# A minibinder interface on a PaaI family thioesterase

The target was a PaaI family thioesterase from Methanomicrobiales. Its site comprised several β-strands, their adjoining loops and a short helical segment, against which a 93-residue minibinder laid an N-terminal loop and two helices.

Target sequence: MDAETARVVTSFDDCGFARTLGLRVIAVEDGAVTVAMDGEGTFNRSGAVHGGAIFALADHAFGCAANLAGHEVTLAAEISYLSPATGPLTATARRAAVTPTVSLYRVEVRQGDRLIALFSGHGFRLGEGSRGLLNLPEDKPDCDG

Starting binder sequence: SEEDDEENRFTKEQLKRVIRILERAIEALIEILKNNDLSPKNRKLRKSLLEEFIDAYEDSRKTLAEFGGDDVDEEVKEIKRKLKKFRKEAKNL

In silico complex, binder last:
Amino acid sequence: MDAETARVVTSFDDCGFARTLGLRVIAVEDGAVTVAMDGEGTFNRSGAVHGGAIFALADHAFGCAANLAGHEVTLAAEISYLSPATGPLTATARRAAVTPTVSLYRVEVRQGDRLIALFSGHGFRLGEGSRGLLNLPEDKPDCDG
Amino acid sequence: SEEDDEENRFTKEQLKRVIRILERAIEALIEILKNNDLSPKNRKLRKSLLEEFIDAYEDSRKTLAEFGGDDVDEEVKEIKRKLKKFRKEAKNL
Repeated sequence: MDAETARVVTSFDDCGFARTLGLRVIAVEDGAVTVAMDGEGTFNRSGAVHGGAIFALADHAFGCAANLAGHEVTLAAEISYLSPATGPLTATARRAAVTPTVSLYRVEVRQGDRLIALFSGHGFRLGEGSRGLLNLPEDKPDCDG
Repeated sequence: SEEDDEENRFTKEQLKRVIRILERAIEALIEILKNNDLSPKNRKLRKSLLEEFIDAYEDSRKTLAEFGGDDVDEEVKEIKRKLKKFRKEAKNL
């Protein structure tokens, strides 16, 4: 892993959100980013992993992948929940389409081999005049992607 | 890589979706900027982002137009109308 990739991965692993949900980047290879979630503290009252945590895991993988490719913020995201999850999960994000200004990432969330959710994220690839949005304290976007 | 470029093409339906998303984002940014409750630094950055969104909206329209067909032609006409409106509103901010 080169130094810039390691810097980005570390920034995603070390943020408070990642600590809260137990998120960790476990692979960066072949144009994909995989994030694991250990799931402690993410269960709903029925014992399934909370849908918000599943979204957060997928969004984290999307954000990391997008920011390895450039300086991006989240433009839009959607998720389809396909199966309940009962334990640790992974999310693998891969770029599906890109122009100089916008991107589309697909993220698969899995418990082992079982597909839990499908996530699509649209990134906006910031120009020089807006790039400061990634570092603003007052109006900083909620997600790092 | 050249393989990523081939795999990274938007389909017609994906492109229509991103155009709709940009449209909503532009409208929201215009409303935020009209409110004037941002710090001067944040206002400047969001104005820059607004101009970038509008440019991306125009570029995406041009790409969509390449697909052709009656449904595309009608959508491109509406996007051109909205593009004129957005550029006028952004100029006044």

Each step introduced one or more substitutions into the baseline, the best design up to that point, and was judged against it. However plausible, all structures and binding effects described here were computed rather than measured.

## The N-terminal loop and its partner strand

For N8→E, predicted binding to the target was higher. Binder N8 had rested against target V98 and shared a backbone hydrogen bond with it. Glutamate preserved that bond and added a salt bridge to target R95, a pairing of opposite charges that probably accounted for the gain. E8 was carried forward.

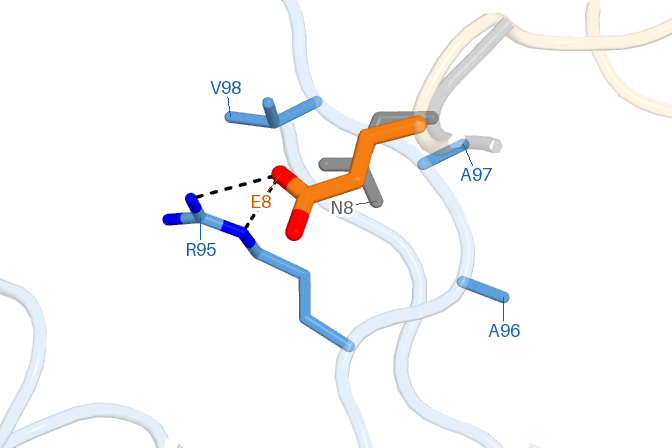
N8→E beside target R95, A96, A97 and V98, with the old side chain in gray, the new one in orange and target residues in blue. Here and below, any dashes link polar atoms that lie close in one sampled model; a bond that most other predictions lack is treated as absent in the text.

## The flanks of the two helices

With L45→I/R46→Y in helix 2, the binder was expected to bind less avidly, and the pair was dropped. L45 had packed against target L133, whereas the β-branched isoleucine met target L134. Position 46 made no lasting contact in either form, and this step alone could not apportion the loss.

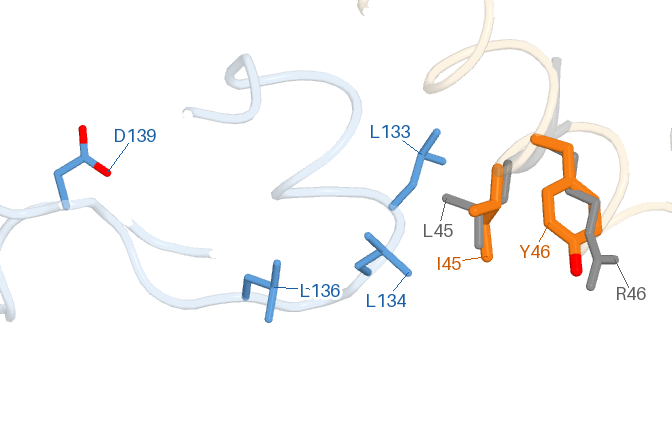
L45→I/R46→Y with target L133, L134, L136 and D139.

Against the baseline, R17→M/K41→Y was modelled as roughly equivalent and was not adopted. Two salt bridges disappeared, from R17 in helix 1 to target E78 and from K41 in helix 2 to target D139. The replacements only grazed target H122 and G132, respectively. Binder V18 also left target H122, while binder S48 and L49 gained packing against target G129 and S130. Either the bridges contributed little or the new packing offset their loss.

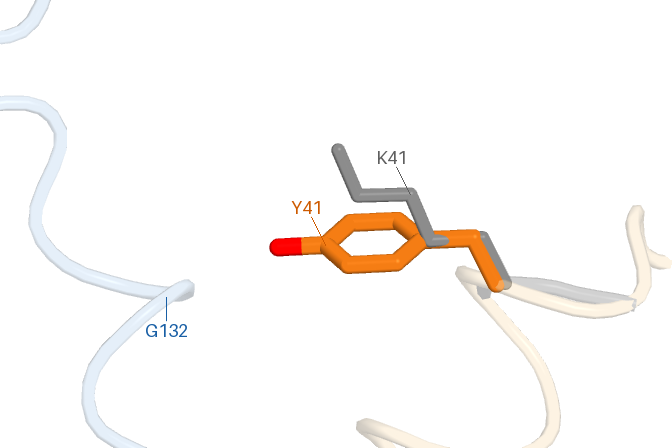
K41→Y near target G132, with the old binder laid onto the new pose.

Once it carried R17→L/L49→Y, the binder was predicted to bind less readily, so the baseline stood. Leucine at 17 gave up the salt bridge and merely brushed target E78 and H122, and binder V18 again lost its packing. Tyrosine at 49 did not retain even the light contact that leucine had made with target L133. Because losing the bridge had been tolerated in the preceding step, the tyrosine was a plausible but unproven cause.

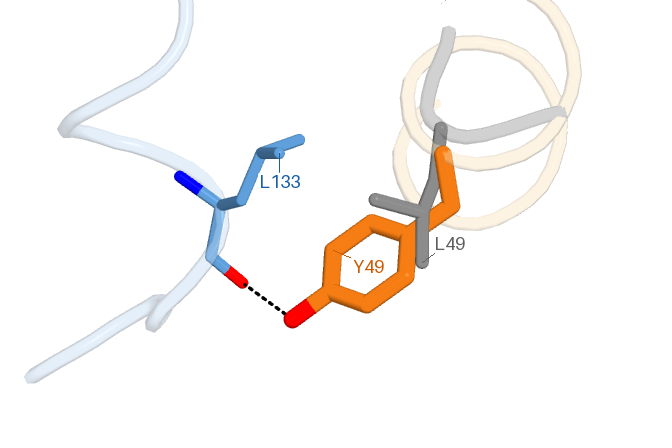
L49→Y beside target L133.

For R46→Y alone, computed binding was lower, and arginine was retained. Neither side chain engaged the target steadily, so the contacts did not explain the result. It did suggest that this substitution could have accounted for the earlier loss with L45→I/R46→Y.

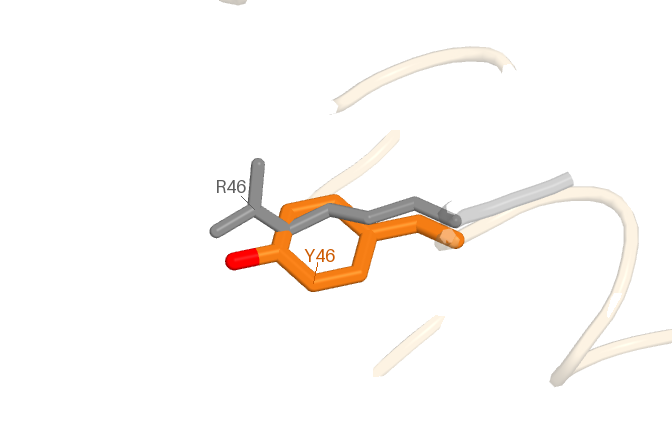
R46→Y, with no target residue close enough to be drawn.

## The strand surface and its bordering loops

With R9→E/Q14→M/E52→P, the binder was expected to bind far less avidly, and the set was rejected. In the baseline, binder R9 had skimmed target A96 and A97, Q14 had lain against target L104, and E52 had packed against target F124 while hydrogen bonding to target S130. The variant could not be placed reliably on the target. Proline, which lacks a backbone amide hydrogen, may have disrupted helix 2, although its effect was not isolated.

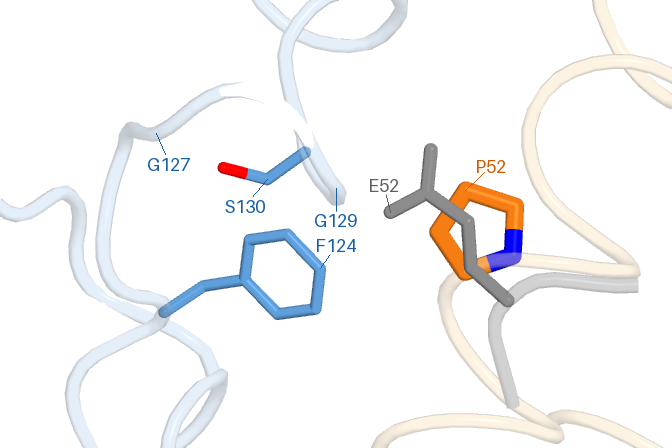
E52→P with target F124, G127, G129 and S130.

Relative to the baseline, A25→N/P40→K/S60→H gave stronger predicted binding, and all three substitutions were kept. N25 in helix 1 reached target L75, where alanine had made no stable contact. In helix 2, S60 had scarcely reached target V102, whereas histidine packed against both V102 and T99 of the target and hydrogen bonded to the latter. Position 40 stayed out of contact. The longer side chains at 25 and 60 plausibly outweighed the packing lost between binder V18 and target H122, and between binder L22 and target L75.

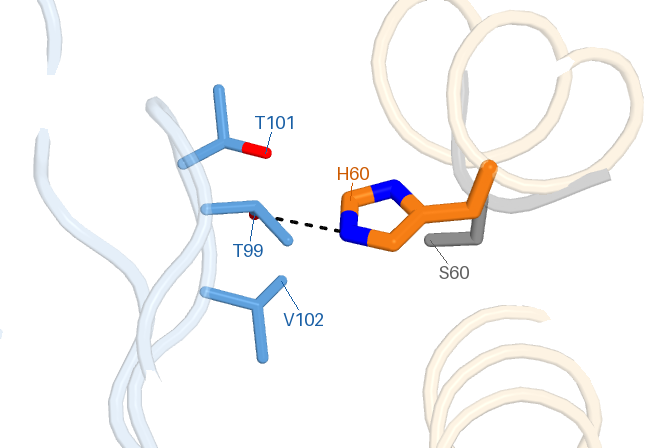
S60→H beside target T99, T101 and V102.

After I21→P/H60→A, the modelled binder bound far less readily, and neither change was retained. I21 in helix 1 had covered target L75, A76 and H122, of which proline kept only A76. Alanine at 60 surrendered all of the histidine's contacts. Binder V18 and L22 regained their earlier packing, and E52 gained a hydrogen bond to the target S130 backbone, but these apparently could not offset two diminished contact points and a possibly distorted helix.

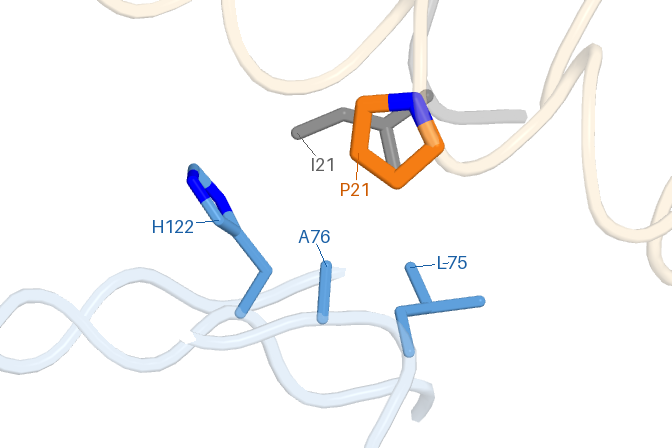
I21→P with target L75, A76 and H122.

For F10→L/N42→T, predicted binding was much lower, leaving the baseline unchanged. F10 in the binder loop had spread across target A97, V98, T99, V102 and L104, while leucine reached only A97 and T99. Position 42 had no steady contact before or after, and new packing of binder K41 against target P137 did not rescue the design. The likeliest reading was that this largely nonpolar patch favored a broad aromatic ring.

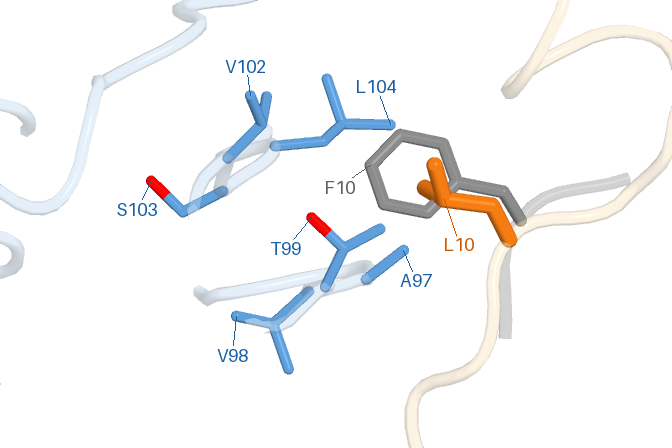
F10→L with target A97, V98, T99, V102, S103 and L104.

## Helix 2 and the target's helical segment

With R9→L/L49→Q, the binder was expected to bind less avidly, and the pair was set aside. Position 9 only grazed target A97 in both forms. Binder L49, however, had nestled among target F124, S130 and L133, and glutamine kept only L133, a residue with which binder L45 now lost contact. A polar amide probably suited this hydrophobic cluster poorly.

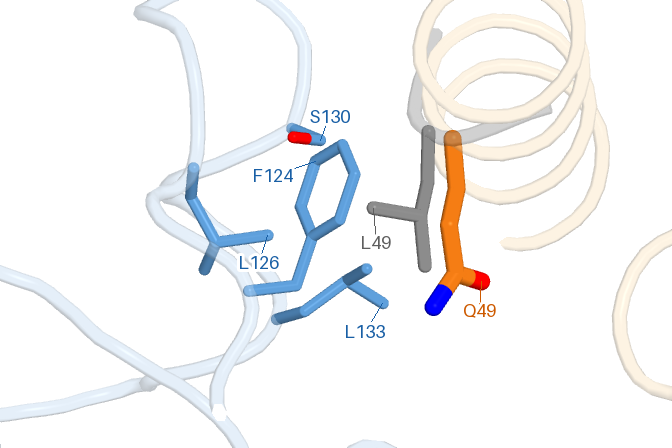
L49→Q with target F124, L126, S130 and L133.

Compared with the baseline, R46→F was computed to bind more weakly and was discarded. Like tyrosine, phenylalanine found no lasting partner on the target, and renewed packing of binder L22 against target L75 offered no explanation for a loss. Arginine may have mattered indirectly, through its charge or its support of the helix.

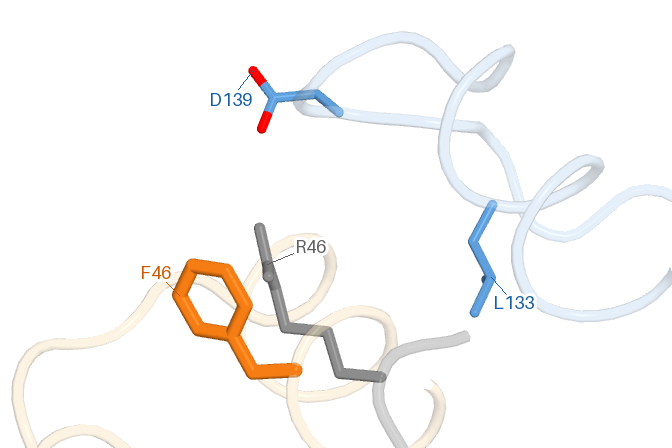
R46→F with target L133 and D139.

Bearing L22→F/K41→R/L45→V, the binder was predicted to bind far less readily, and the baseline was kept. L22 in helix 1 had contacted target V102 and F124, K41 had leaned on target L136, and L45 had spanned target S130, G132, L133 and L136. No dependable arrangement emerged for the variant. Crowding by phenylalanine and the shorter reach of valine were both possible causes, but neither was tested separately.

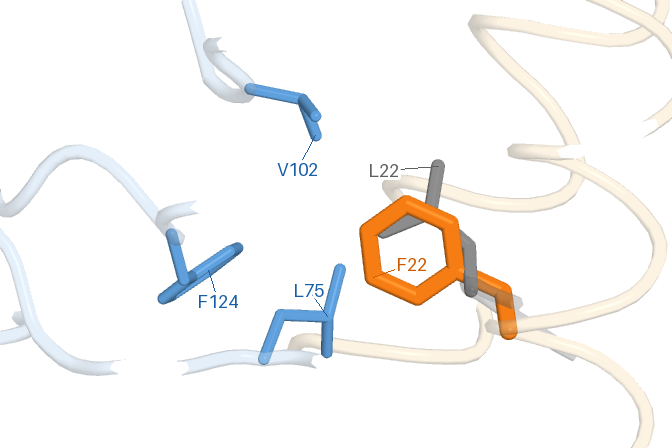
L22→F beside target L75, V102 and F124.

For K41→M/R46→Q/E52→M, modelled binding was lower, and none of the three was carried forward. Position 41 lost its contact with target L136, while position 46 remained unengaged. M52 still met target F124 and reached target L133, but it could not reproduce glutamate's hydrogen bonds to target S130 and the G127 backbone. This was consistent with the target loop preferring a hydrogen bond acceptor, although removing K41 or R46 may also have contributed.

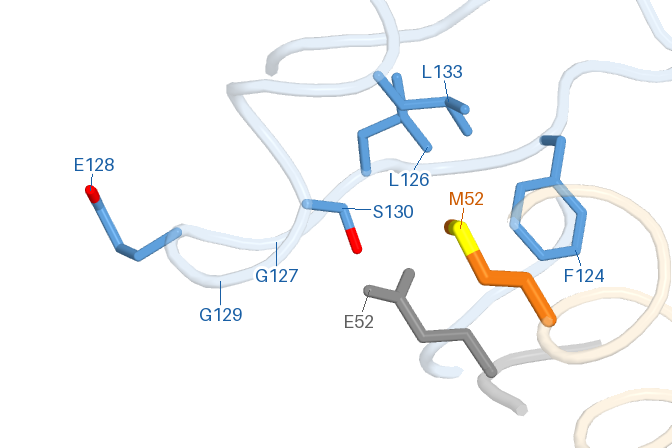
E52→M with target F124, L126 through S130, and L133.

## Contacts along the target strands

With E8→K/S48→T/L49→W, the binder was expected to bind less avidly, and the set was rejected. K8 kept the backbone bond to target V98 but placed a positive charge beside target R95, where the salt bridge had been. T48 packed against target S130 and L133 without serine's hydrogen bond to the target G129 backbone. The bulky W49 exchanged leucine's partners for target V73 and L126. Any of these could have outweighed a new hydrogen bond from binder K41 to the target L136 backbone.

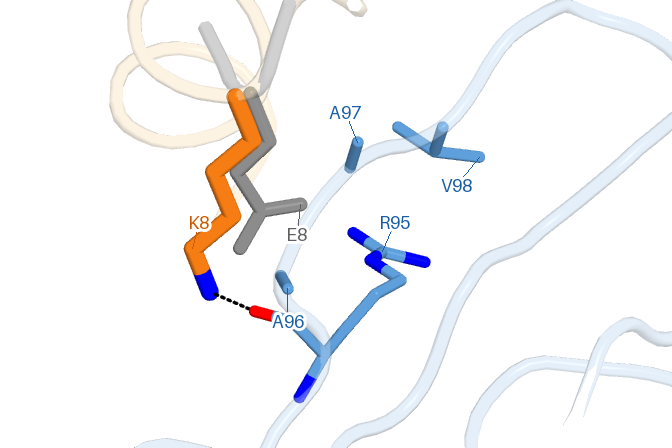
E8→K beside target R95, A96, A97 and V98.

Against the baseline, A56→Q gave far weaker predicted binding and was not kept. This helix 2 alanine had sat against target T101 and F124, and with glutamine the binder had no reliable placement. Since nothing else was substituted, the result suggested a space too tight for a long side chain.

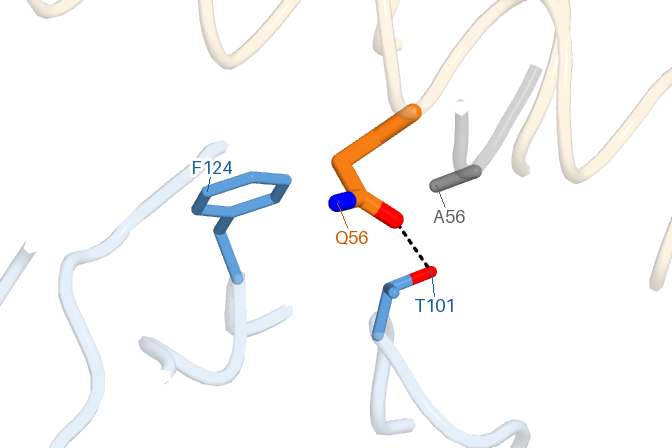
A56→Q with target T101 and F124.

After I21→N/S48→L, the binder was computed to bind less readily, so the baseline remained. N21 retained target A76 and hydrogen bonded to target H122 but lost target L75. L48 added packing against target L133 at the expense of the hydrogen bond to the target G129 backbone. Contacts gained by binder V18, L22 and K41 did not compensate. Position 21 may have needed nonpolar bulk, position 48 its hydroxyl, or both.

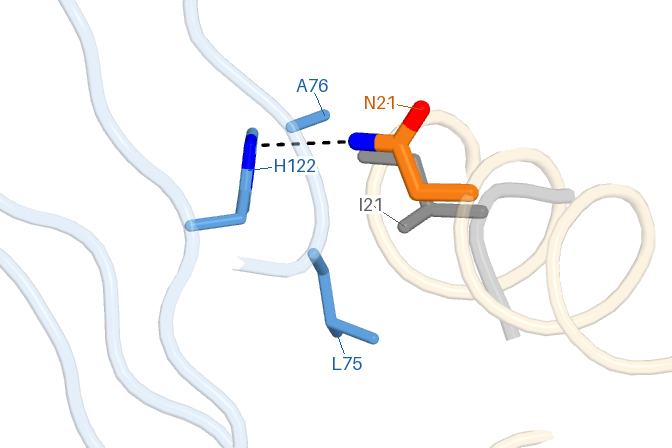
I21→N with target L75, A76 and H122.

For D4→I/A56→S, predicted binding was higher, and both substitutions were adopted. D4 in the binder loop had made no persistent contact, whereas isoleucine settled onto target V98 and T99. Serine at 56 preserved alanine's packing and added a hydrogen bond to target T101, apparently fitting where glutamine had not. Binder E8 also gained packing against target V98, and E52 a hydrogen bond to the target S130 backbone. The share due to each substitution remained unresolved.

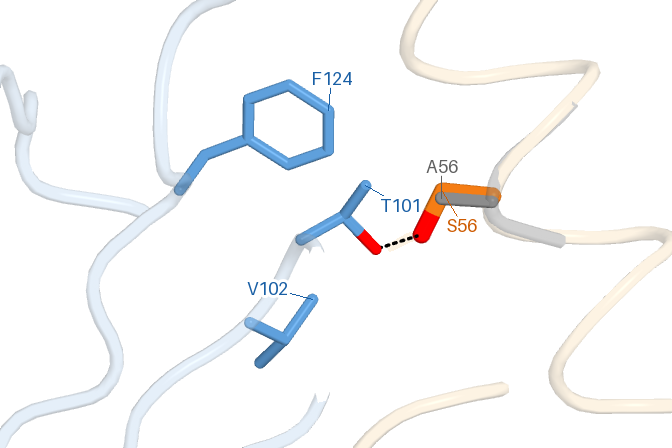
A56→S beside target T101, V102 and F124.

## The interface as a whole

The best design overall carried D4→I/N8→E/A25→N/P40→K/A56→S/S60→H. It was predicted to bind far better than the starting design, and its interface was modelled with confidence.

Final binder sequence: SEEIDEEERFTKEQLKRVIRILERNIEALIEILKNNDLSKKNRKLRKSLLEEFIDSYEDHRKTLAEFGGDDVDEEVKEIKRKLKKFRKEAKNL

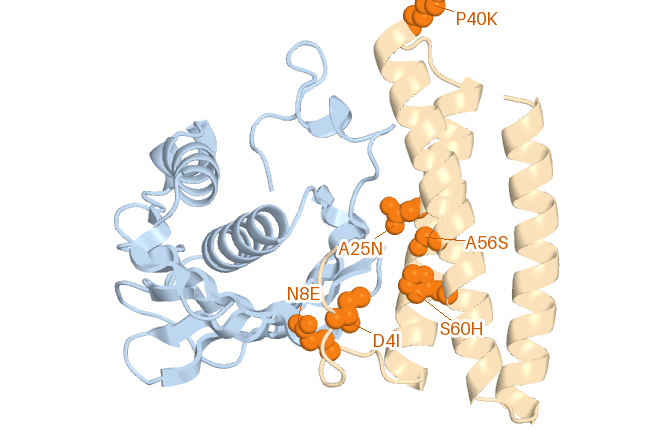
The final complex, with the target in pale blue, the binder in pale orange and side chains that differ from the start as orange spheres.

Along target R95 to L104, the predictions favored a binder loop with an acidic residue at 8, an aromatic ring at 10 and probably a hydrophobic side chain at 4. Over target L75, V102, H122 and F124, they favored the nonpolar face formed by binder V18, I21, L22 and F53, bordered by N25, which in the final model hydrogen bonded to the target L75 backbone. In helix 2, the preferred pattern placed leucines at 45 and 49 against target L133, with S48 and E52 hydrogen bonding to the target loop from G127 to S130. A small residue at 56 and histidine at 60 faced target T101 and T99. Many of these preferences were inferred from combined substitutions.

The predictions most directly disfavored glutamine at binder position 56 and aromatic replacements for R46, even though that arginine lacked a steady contact. Less directly, they argued against proline within the contacting helices, a positive charge facing target R95, larger rings at binder positions 22 and 49, and polar amides in place of I21 or L49.